# Shaping a nanobody against an iron-sulfur cluster carrier protein

Our target is an iron-sulfur cluster carrier protein from a termite gut metagenome, possibly just one domain of it. The site combines several helices, a short strand and neighboring loops. Every structure and effect here is a prediction, with no binding measurements behind it.

Target sequence: MKQPLFMAFSTQKGGVGKTTFSTLAASYLHYLKNYNVAVIDCDYPQWSIHSMRKREAEQLQTNTYYQNKAVALFESLGKGTYPVICTNPDNDIIARAKEFLSQESTAYDILLFDLPGTINNRGVIEAFLAMDYVFVPISTSRLAMESTLPFIISVNEMKTIYPQISLKNVFLFWNMVDY

Starting nanobody, our first lead: QVQLQESGGGLVQAGGSLRLSCAASGGTFLIDEMAWFRQAPGKAREFAAGIRVVSGGTDYEDSVKGRFTISRDNAKNTMYLQMNSLKPEDTAVYYCAADVYGYSLRYNPDLPDFYWGKGTQVTVSS

Predicted complex (target, then binder):
Amino acid sequence: MKQPLFMAFSTQKGGVGKTTFSTLAASYLHYLKNYNVAVIDCDYPQWSIHSMRKREAEQLQTNTYYQNKAVALFESLGKGTYPVICTNPDNDIIARAKEFLSQESTAYDILLFDLPGTINNRGVIEAFLAMDYVFVPISTSRLAMESTLPFIISVNEMKTIYPQISLKNVFLFWNMVDY
Amino acid sequence: QVQLQESGGGLVQAGGSLRLSCAASGGTFLIDEMAWFRQAPGKAREFAAGIRVVSGGTDYEDSVKGRFTISRDNAKNTMYLQMNSLKPEDTAVYYCAADVYGYSLRYNPDLPDFYWGKGTQVTVSS
Repeated sequence: MKQPLFMAFSTQKGGVGKTTFSTLAASYLHYLKNYNVAVIDCDYPQWSIHSMRKREAEQLQTNTYYQNKAVALFESLGKGTYPVICTNPDNDIIARAKEFLSQESTAYDILLFDLPGTINNRGVIEAFLAMDYVFVPISTSRLAMESTLPFIISVNEMKTIYPQISLKNVFLFWNMVDY
Repeated sequence: QVQLQESGGGLVQAGGSLRLSCAASGGTFLIDEMAWFRQAPGKAREFAAGIRVVSGGTDYEDSVKGRFTISRDNAKNTMYLQMNSLKPEDTAVYYCAADVYGYSLRYNPDLPDFYWGKGTQVTVSS
């Protein structure tokens, strides 16, 4: 397989830490498992992962302890941060991701997409269906669970109707540990 | 605060070569990606080539692939652009850019958080 895995964190409604888990997963895969990861931030106009990365970089500028830890980590891995590409879901998200991959000399293992929380247009739907895997965080909140289940059922129905799609599995996982 | 200084521009005949340099200073340990952009007279600024500082991964605009080579000397915090087989359409002001946040310079060039040099003129005569 020459193409990287396309992965997303997504939910239908009532987001339950999607961006937090996206950044944790990207960091784990990129830094601890040493895969080559890139992030496609499609949560326009907020671009929450972009905003979180900016705050992290600002903290590094002011904290020598974390600066030293980051430099040592980058040197040991032979790579820096995972790149973040901001895009608009009204664009062809998949085409833009493939253009990025074709232009980069780095052979990426994983592209992680931070898709909008609401599947409300053809571009977002097409991107969702082009993922290899989608991870859906859930919480103990009754409201979050009630919006998640119909979403999962709809995805399974689409897989039945359109067997040519790339999507292999949707995984549920617990998000909330306290109130 | 990152400061960028370009050099190496000038006048060259078509088919010739130039090597541009961009020296970075101030907070350079934060630099994650560096790139060259160029702006021809009357045109929008466009990406030419980029390099990931630690990994050395590169990215080229199609019109310069095979003719331009980007490189970096990490010890000197200096990025280079070796430009070969120059054409009159390569005439432009070449700008050095740096990113400290892990953004893609090519795909996010309008973000206000990037650092830019003042530019160096490259003129290719026919």

Residues are numbered sequentially along each chain, not by an antibody scheme. At the outset, the binder's CDR1 lies by target Q61, Q67 and T81, and CDR2 by F74 and the loop around E104. CDR3 reaches from the target's H50 helix across the V84 strand to R96.

## 1. Position 52

We begin in CDR2 with R to N at position 52, which is predicted to diminish binding sharply. Binder R52 rests on target P83 and forms a salt bridge with E104. Short, neutral asparagine cannot make that bridge, which may be why the model finds no convincing docking. We keep the arginine.

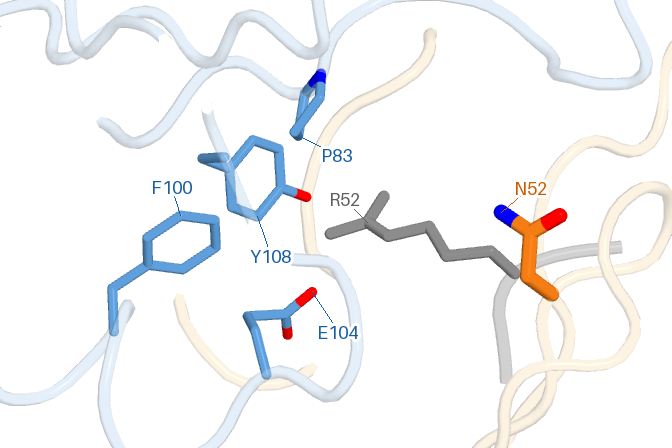
R to N at position 52 near target P83, F100 and E104, with the old side chain gray, the new one orange and target residues blue. In every panel, a dashed line is a polar contact in that particular model; the discussion ignores those that don't recur across predictions.

## 2. Position 32

With D to S at position 32, in CDR1, predicted affinity is higher. The aspartate hydrogen-bonds to target T81, including its backbone, whereas serine only grazes it. Lost bonds don't explain a gain, though shedding a charge at the interface may matter. This candidate becomes the current lead.

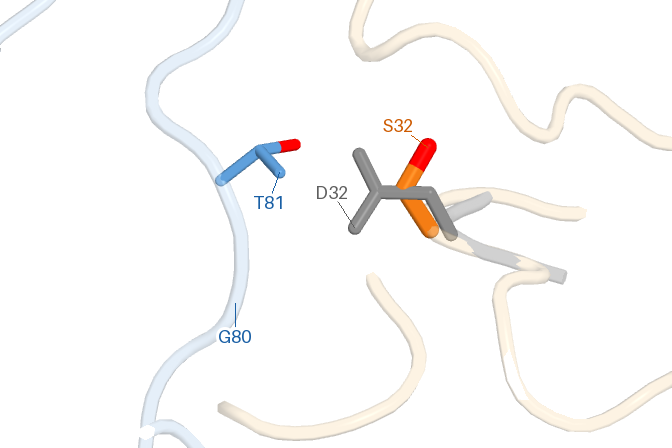
D to S at position 32, beside target G80 and T81.

## 3. Position 103

In CDR3, Y to F at position 103 is expected to help. The tyrosine lies against target H50 and hydrogen-bonds to it. Phenylalanine gives up those bonds but touches H50, R53, K54 and V84, and this broader packing plausibly makes the difference. Elsewhere, CDR2 loosens some contacts, while binder D59 gains hydrogen bonds to target S105. We carry F103 forward.

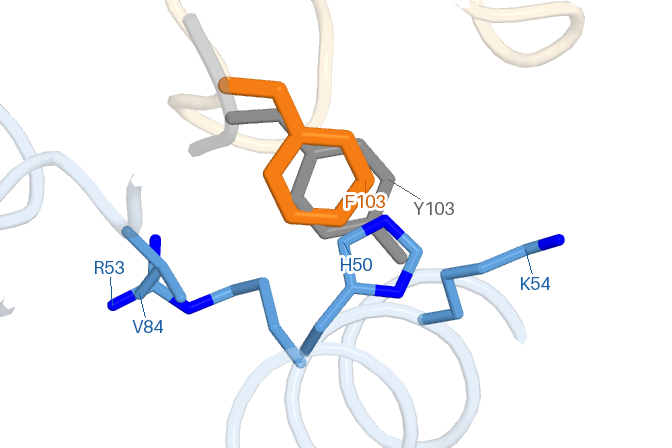
Y to F at position 103, among target H50, R53, K54 and V84.

## 4. Position 107

Y to S at position 107, also in CDR3, makes the nanobody more likely to bind, by the model. Tyrosine spreads over target I85, R96, E99 and F100 and hydrogen-bonds to R96. Serine retains the I85 contact and a bond from its own backbone to R96, and binder N108 now bonds to R96 too. Perhaps removing the ring lets the loop settle. S107 joins the current lead.

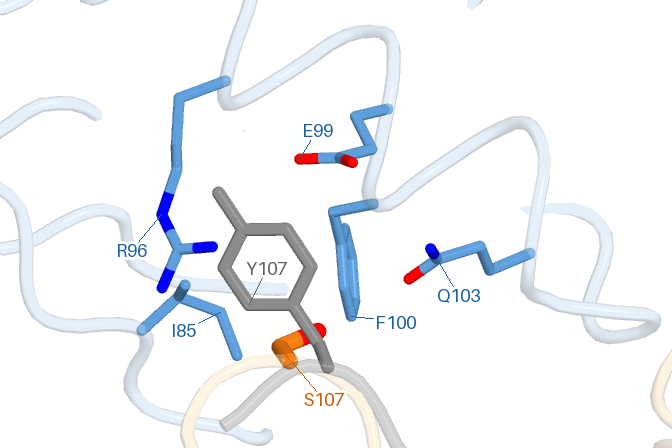
Y to S at position 107, with target I85, R96, E99 and F100.

## 5. Position 52

Predicted affinity is lower with R to D at position 52. In the current lead, this arginine pairs with target E104 and hydrogen-bonds to S105. Aspartate holds no lasting contact, presumably because it is short and shares the glutamate's charge. Arginine stays.

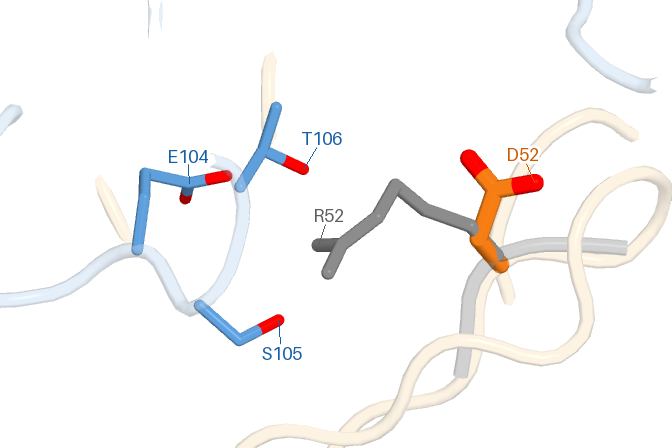
R to D at position 52, facing target E104, S105 and T106.

## 6. Positions 103 and 108

Together, F to M at position 103 and N to D at position 108 are expected to hurt badly. The model no longer places the nanobody reliably. One CDR3 swap removes the ring between target H50 and V84, and the other puts a charge on the side chain bonding to target R96. We cannot separate their effects, and keep neither.

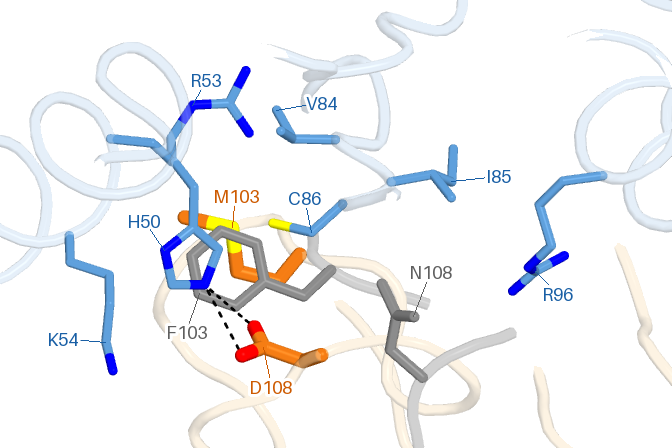
F to M at position 103 and N to D at position 108, near target H50, K54, V84 and R96.

## 7. Positions 55 and 111

Combining S to G at position 55 with L to M at position 111 is predicted to diminish binding. In CDR2, glycine skims target G78 just as serine does. In CDR3, methionine leans on target H50, which leucine only brushes. These contacts don't account for the decline, and the current lead stands.

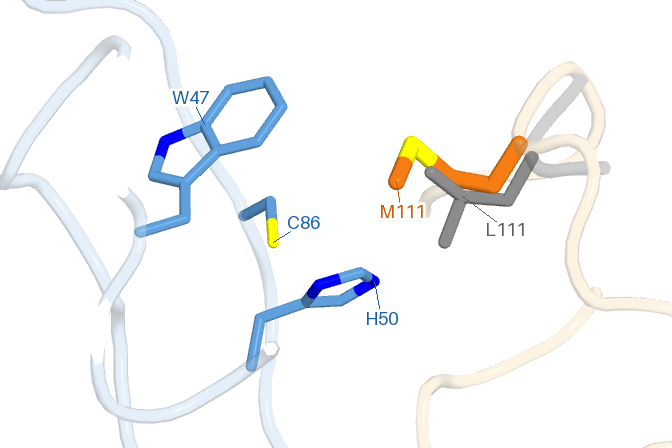
L to M at position 111, near target W47, H50 and C86.

## 8. Position 113

After D to Y at position 113, the candidate is far less likely to bind, by the model. This CDR3 aspartate forms a salt bridge with target K54 and a hydrogen bond with H50. With tyrosine, no trustworthy complex emerges, suggesting that a bulky neutral ring cannot replace a compact negative charge here. We retain D113.

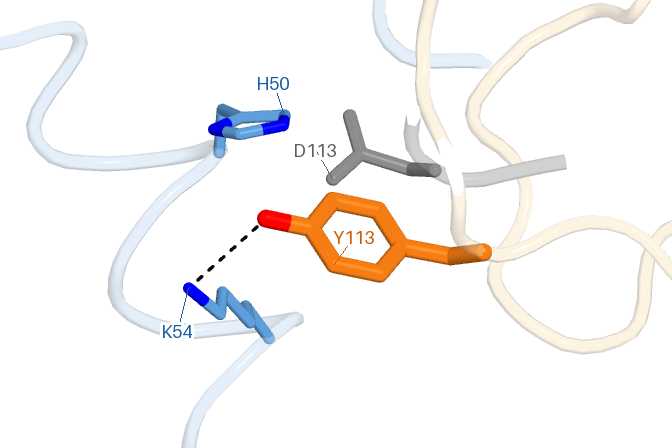
D to Y at position 113, next to target H50 and K54.

## 9. Position 103

F to W at position 103 leaves predicted affinity essentially unchanged. Tryptophan still packs against target H50 and K54 and adds hydrogen bonds to H50, but lets go of R53 and V84. Binder L111 gains contact with H50, while binder N108 and D113 lose some of their interactions. The gains and losses seem to cancel, so phenylalanine remains.

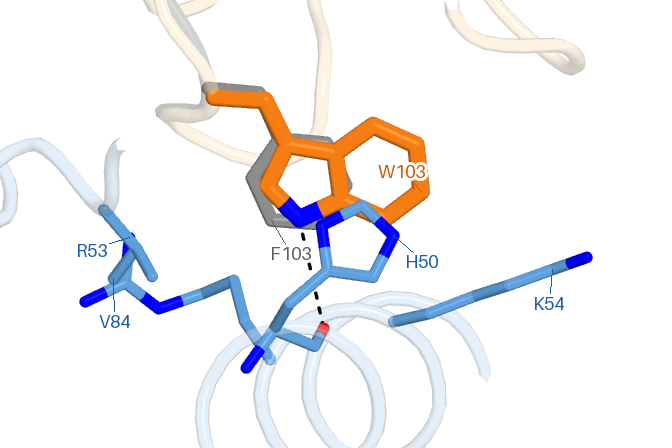
F to W at position 103, with target H50, R53, K54 and V84.

## 10. Position 52

R to K at position 52 is expected neither to help nor to hurt. Lysine preserves the salt bridge to target E104 but drops the hydrogen bond to S105. Set beside asparagine and aspartate, this suggests that a long, positive side chain is what counts. The current lead keeps arginine.

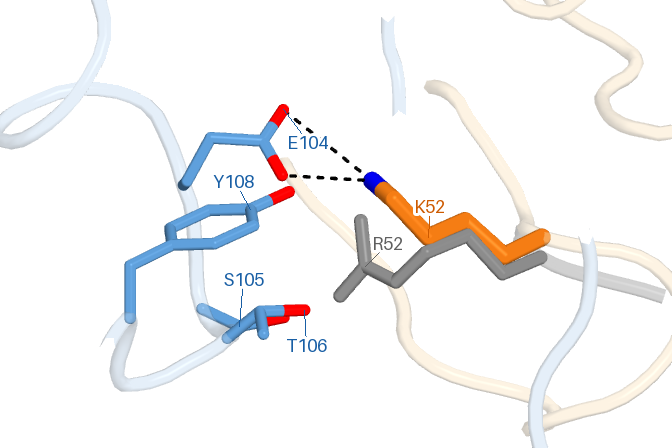
R to K at position 52, beside target E104, S105 and T106.

## 11. Position 101

Predicted affinity is much lower for Y to E at position 101, in CDR3. Tyrosine lies on target K54 and A57, with its backbone bonded to R53. Glutamate might seem suited to those basic neighbors, yet the docking becomes uncertain. The ring's broad surface is probably needed, and Y101 stays.

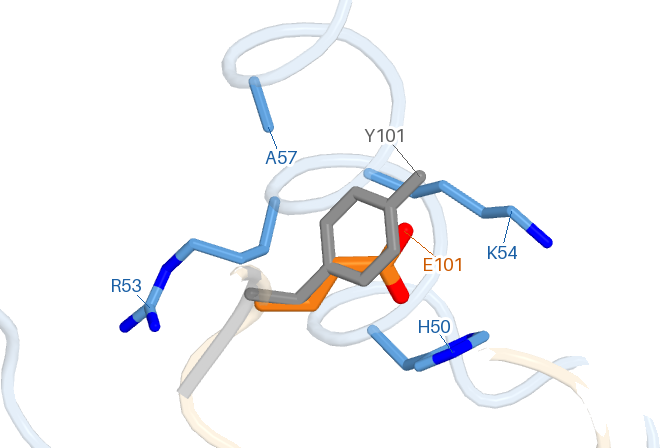
Y to E at position 101, along target R53, K54 and A57.

## 12. Position 107

S to F at position 107 is predicted to diminish binding greatly. Like the original tyrosine, the ring covers target I85, R96, E99 and F100. But R96 loses its hydrogen bonds with this residue's backbone and with binder N108. Bulk here appears to cost more than it adds, so we keep serine.

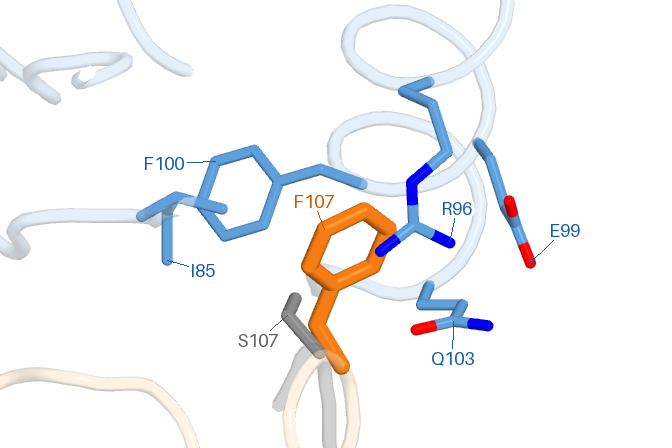
S to F at position 107, against target I85, R96, E99 and F100.

## 13. Positions 103 and 107

Pairing F to H at position 103 with S to L at position 107 makes binding much less likely, by the model. No dependable arrangement is found. Histidine brings a smaller, more polar ring to the target's H50 patch, and leucine adds bulk by target I85 and R96. Either could be responsible, and both are dropped.

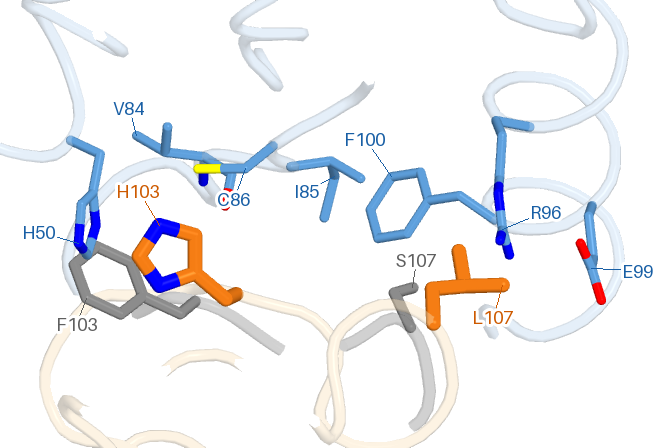
F to H at position 103 and S to L at position 107, near target H50, V84, I85 and R96.

## 14. Positions 30 and 32

In CDR1, L to I at position 30 plus S to H at position 32 is predicted to boost binding. Leucine touches target L60 and Q61, while isoleucine sits on the hydrophobic V71 and F74. Histidine packs against target F74 and T81, where serine has no stable contact. Binder T28 also gains hydrogen bonds to target Q61 and Q67, and binder F29 trades Q67 for E58. The loop seems to find a better seat, though neither swap can take sole credit. Both enter the current lead.

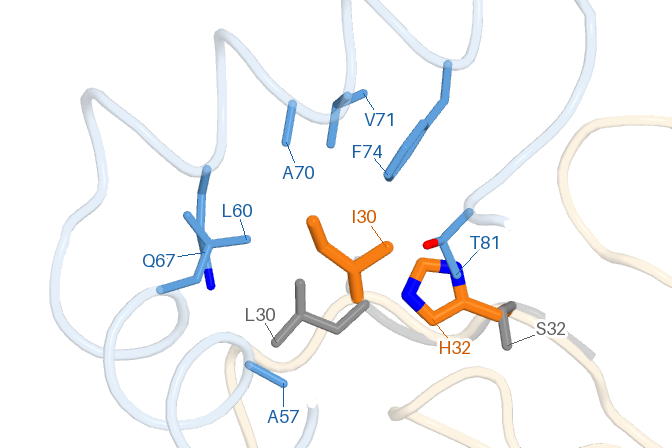
L to I at position 30 and S to H at position 32, with target L60, V71, F74 and T81.

## 15. Positions 104 and 107

In CDR3, S to Y at position 104 with S to A at position 107 is expected to hurt. Tyrosine packs on target I85, F100 and E104, which serine hardly reaches, and hydrogen-bonds to Q103. Alanine keeps the backbone bond to target R96 but loses I85. Meanwhile, binder R52 gains packing but loses its bonds to target S105 and T106. Those losses may outweigh the added surface, though we cannot pin the result on one swap. Both serines stay.

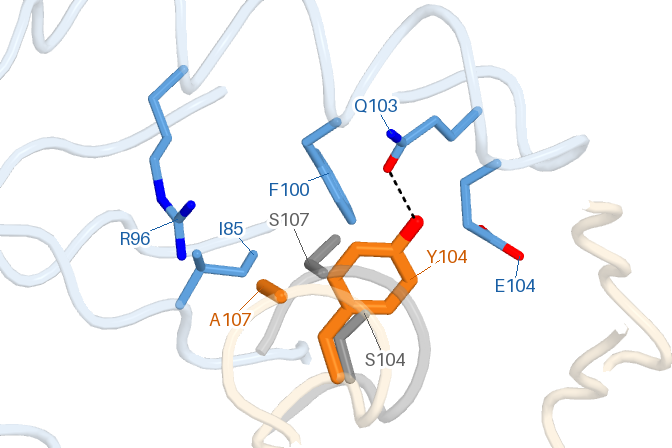
S to Y at position 104 and S to A at position 107, near target I85, R96, F100 and E104.

## What this target wants

The best design is candidate 14, which differs from the start at I30, H32, F103 and S107. Its predicted affinity is far higher, and its interface is modelled with confidence.

Final sequence: QVQLQESGGGLVQAGGSLRLSCAASGGTFIIHEMAWFRQAPGKAREFAAGIRVVSGGTDYEDSVKGRFTISRDNAKNTMYLQMNSLKPEDTAVYYCAADVYGFSLRSNPDLPDFYWGKGTQVTVSS

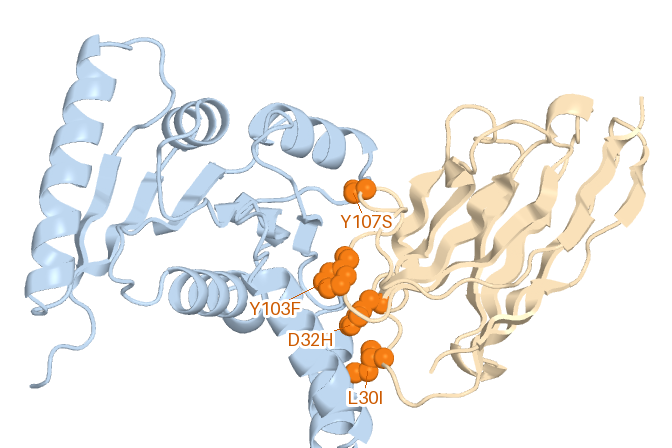
The final complex, with the target pale blue, the binder pale orange and side chains that differ from the start as orange spheres.

The predictions favor a binder that meets the target's H50 helix with two aromatic rings and an acid: Y101, F or W at position 103, and D113 opposite target K54. In CDR2, they favor R or K at position 52, reaching target E104. In CDR1, they favor I30 and H32 as a pair around target F74. A backbone pairing between binder G102 and target V84 also persists, though no swap tests it.

Beside target I85 and R96, the model prefers a small serine at position 107. It argues against rings there, short neutral or acidic side chains at 52, glutamate at 101 and tyrosine at 113. Extra contact alone is no guarantee of higher predicted affinity, especially when neighboring hydrogen bonds are lost.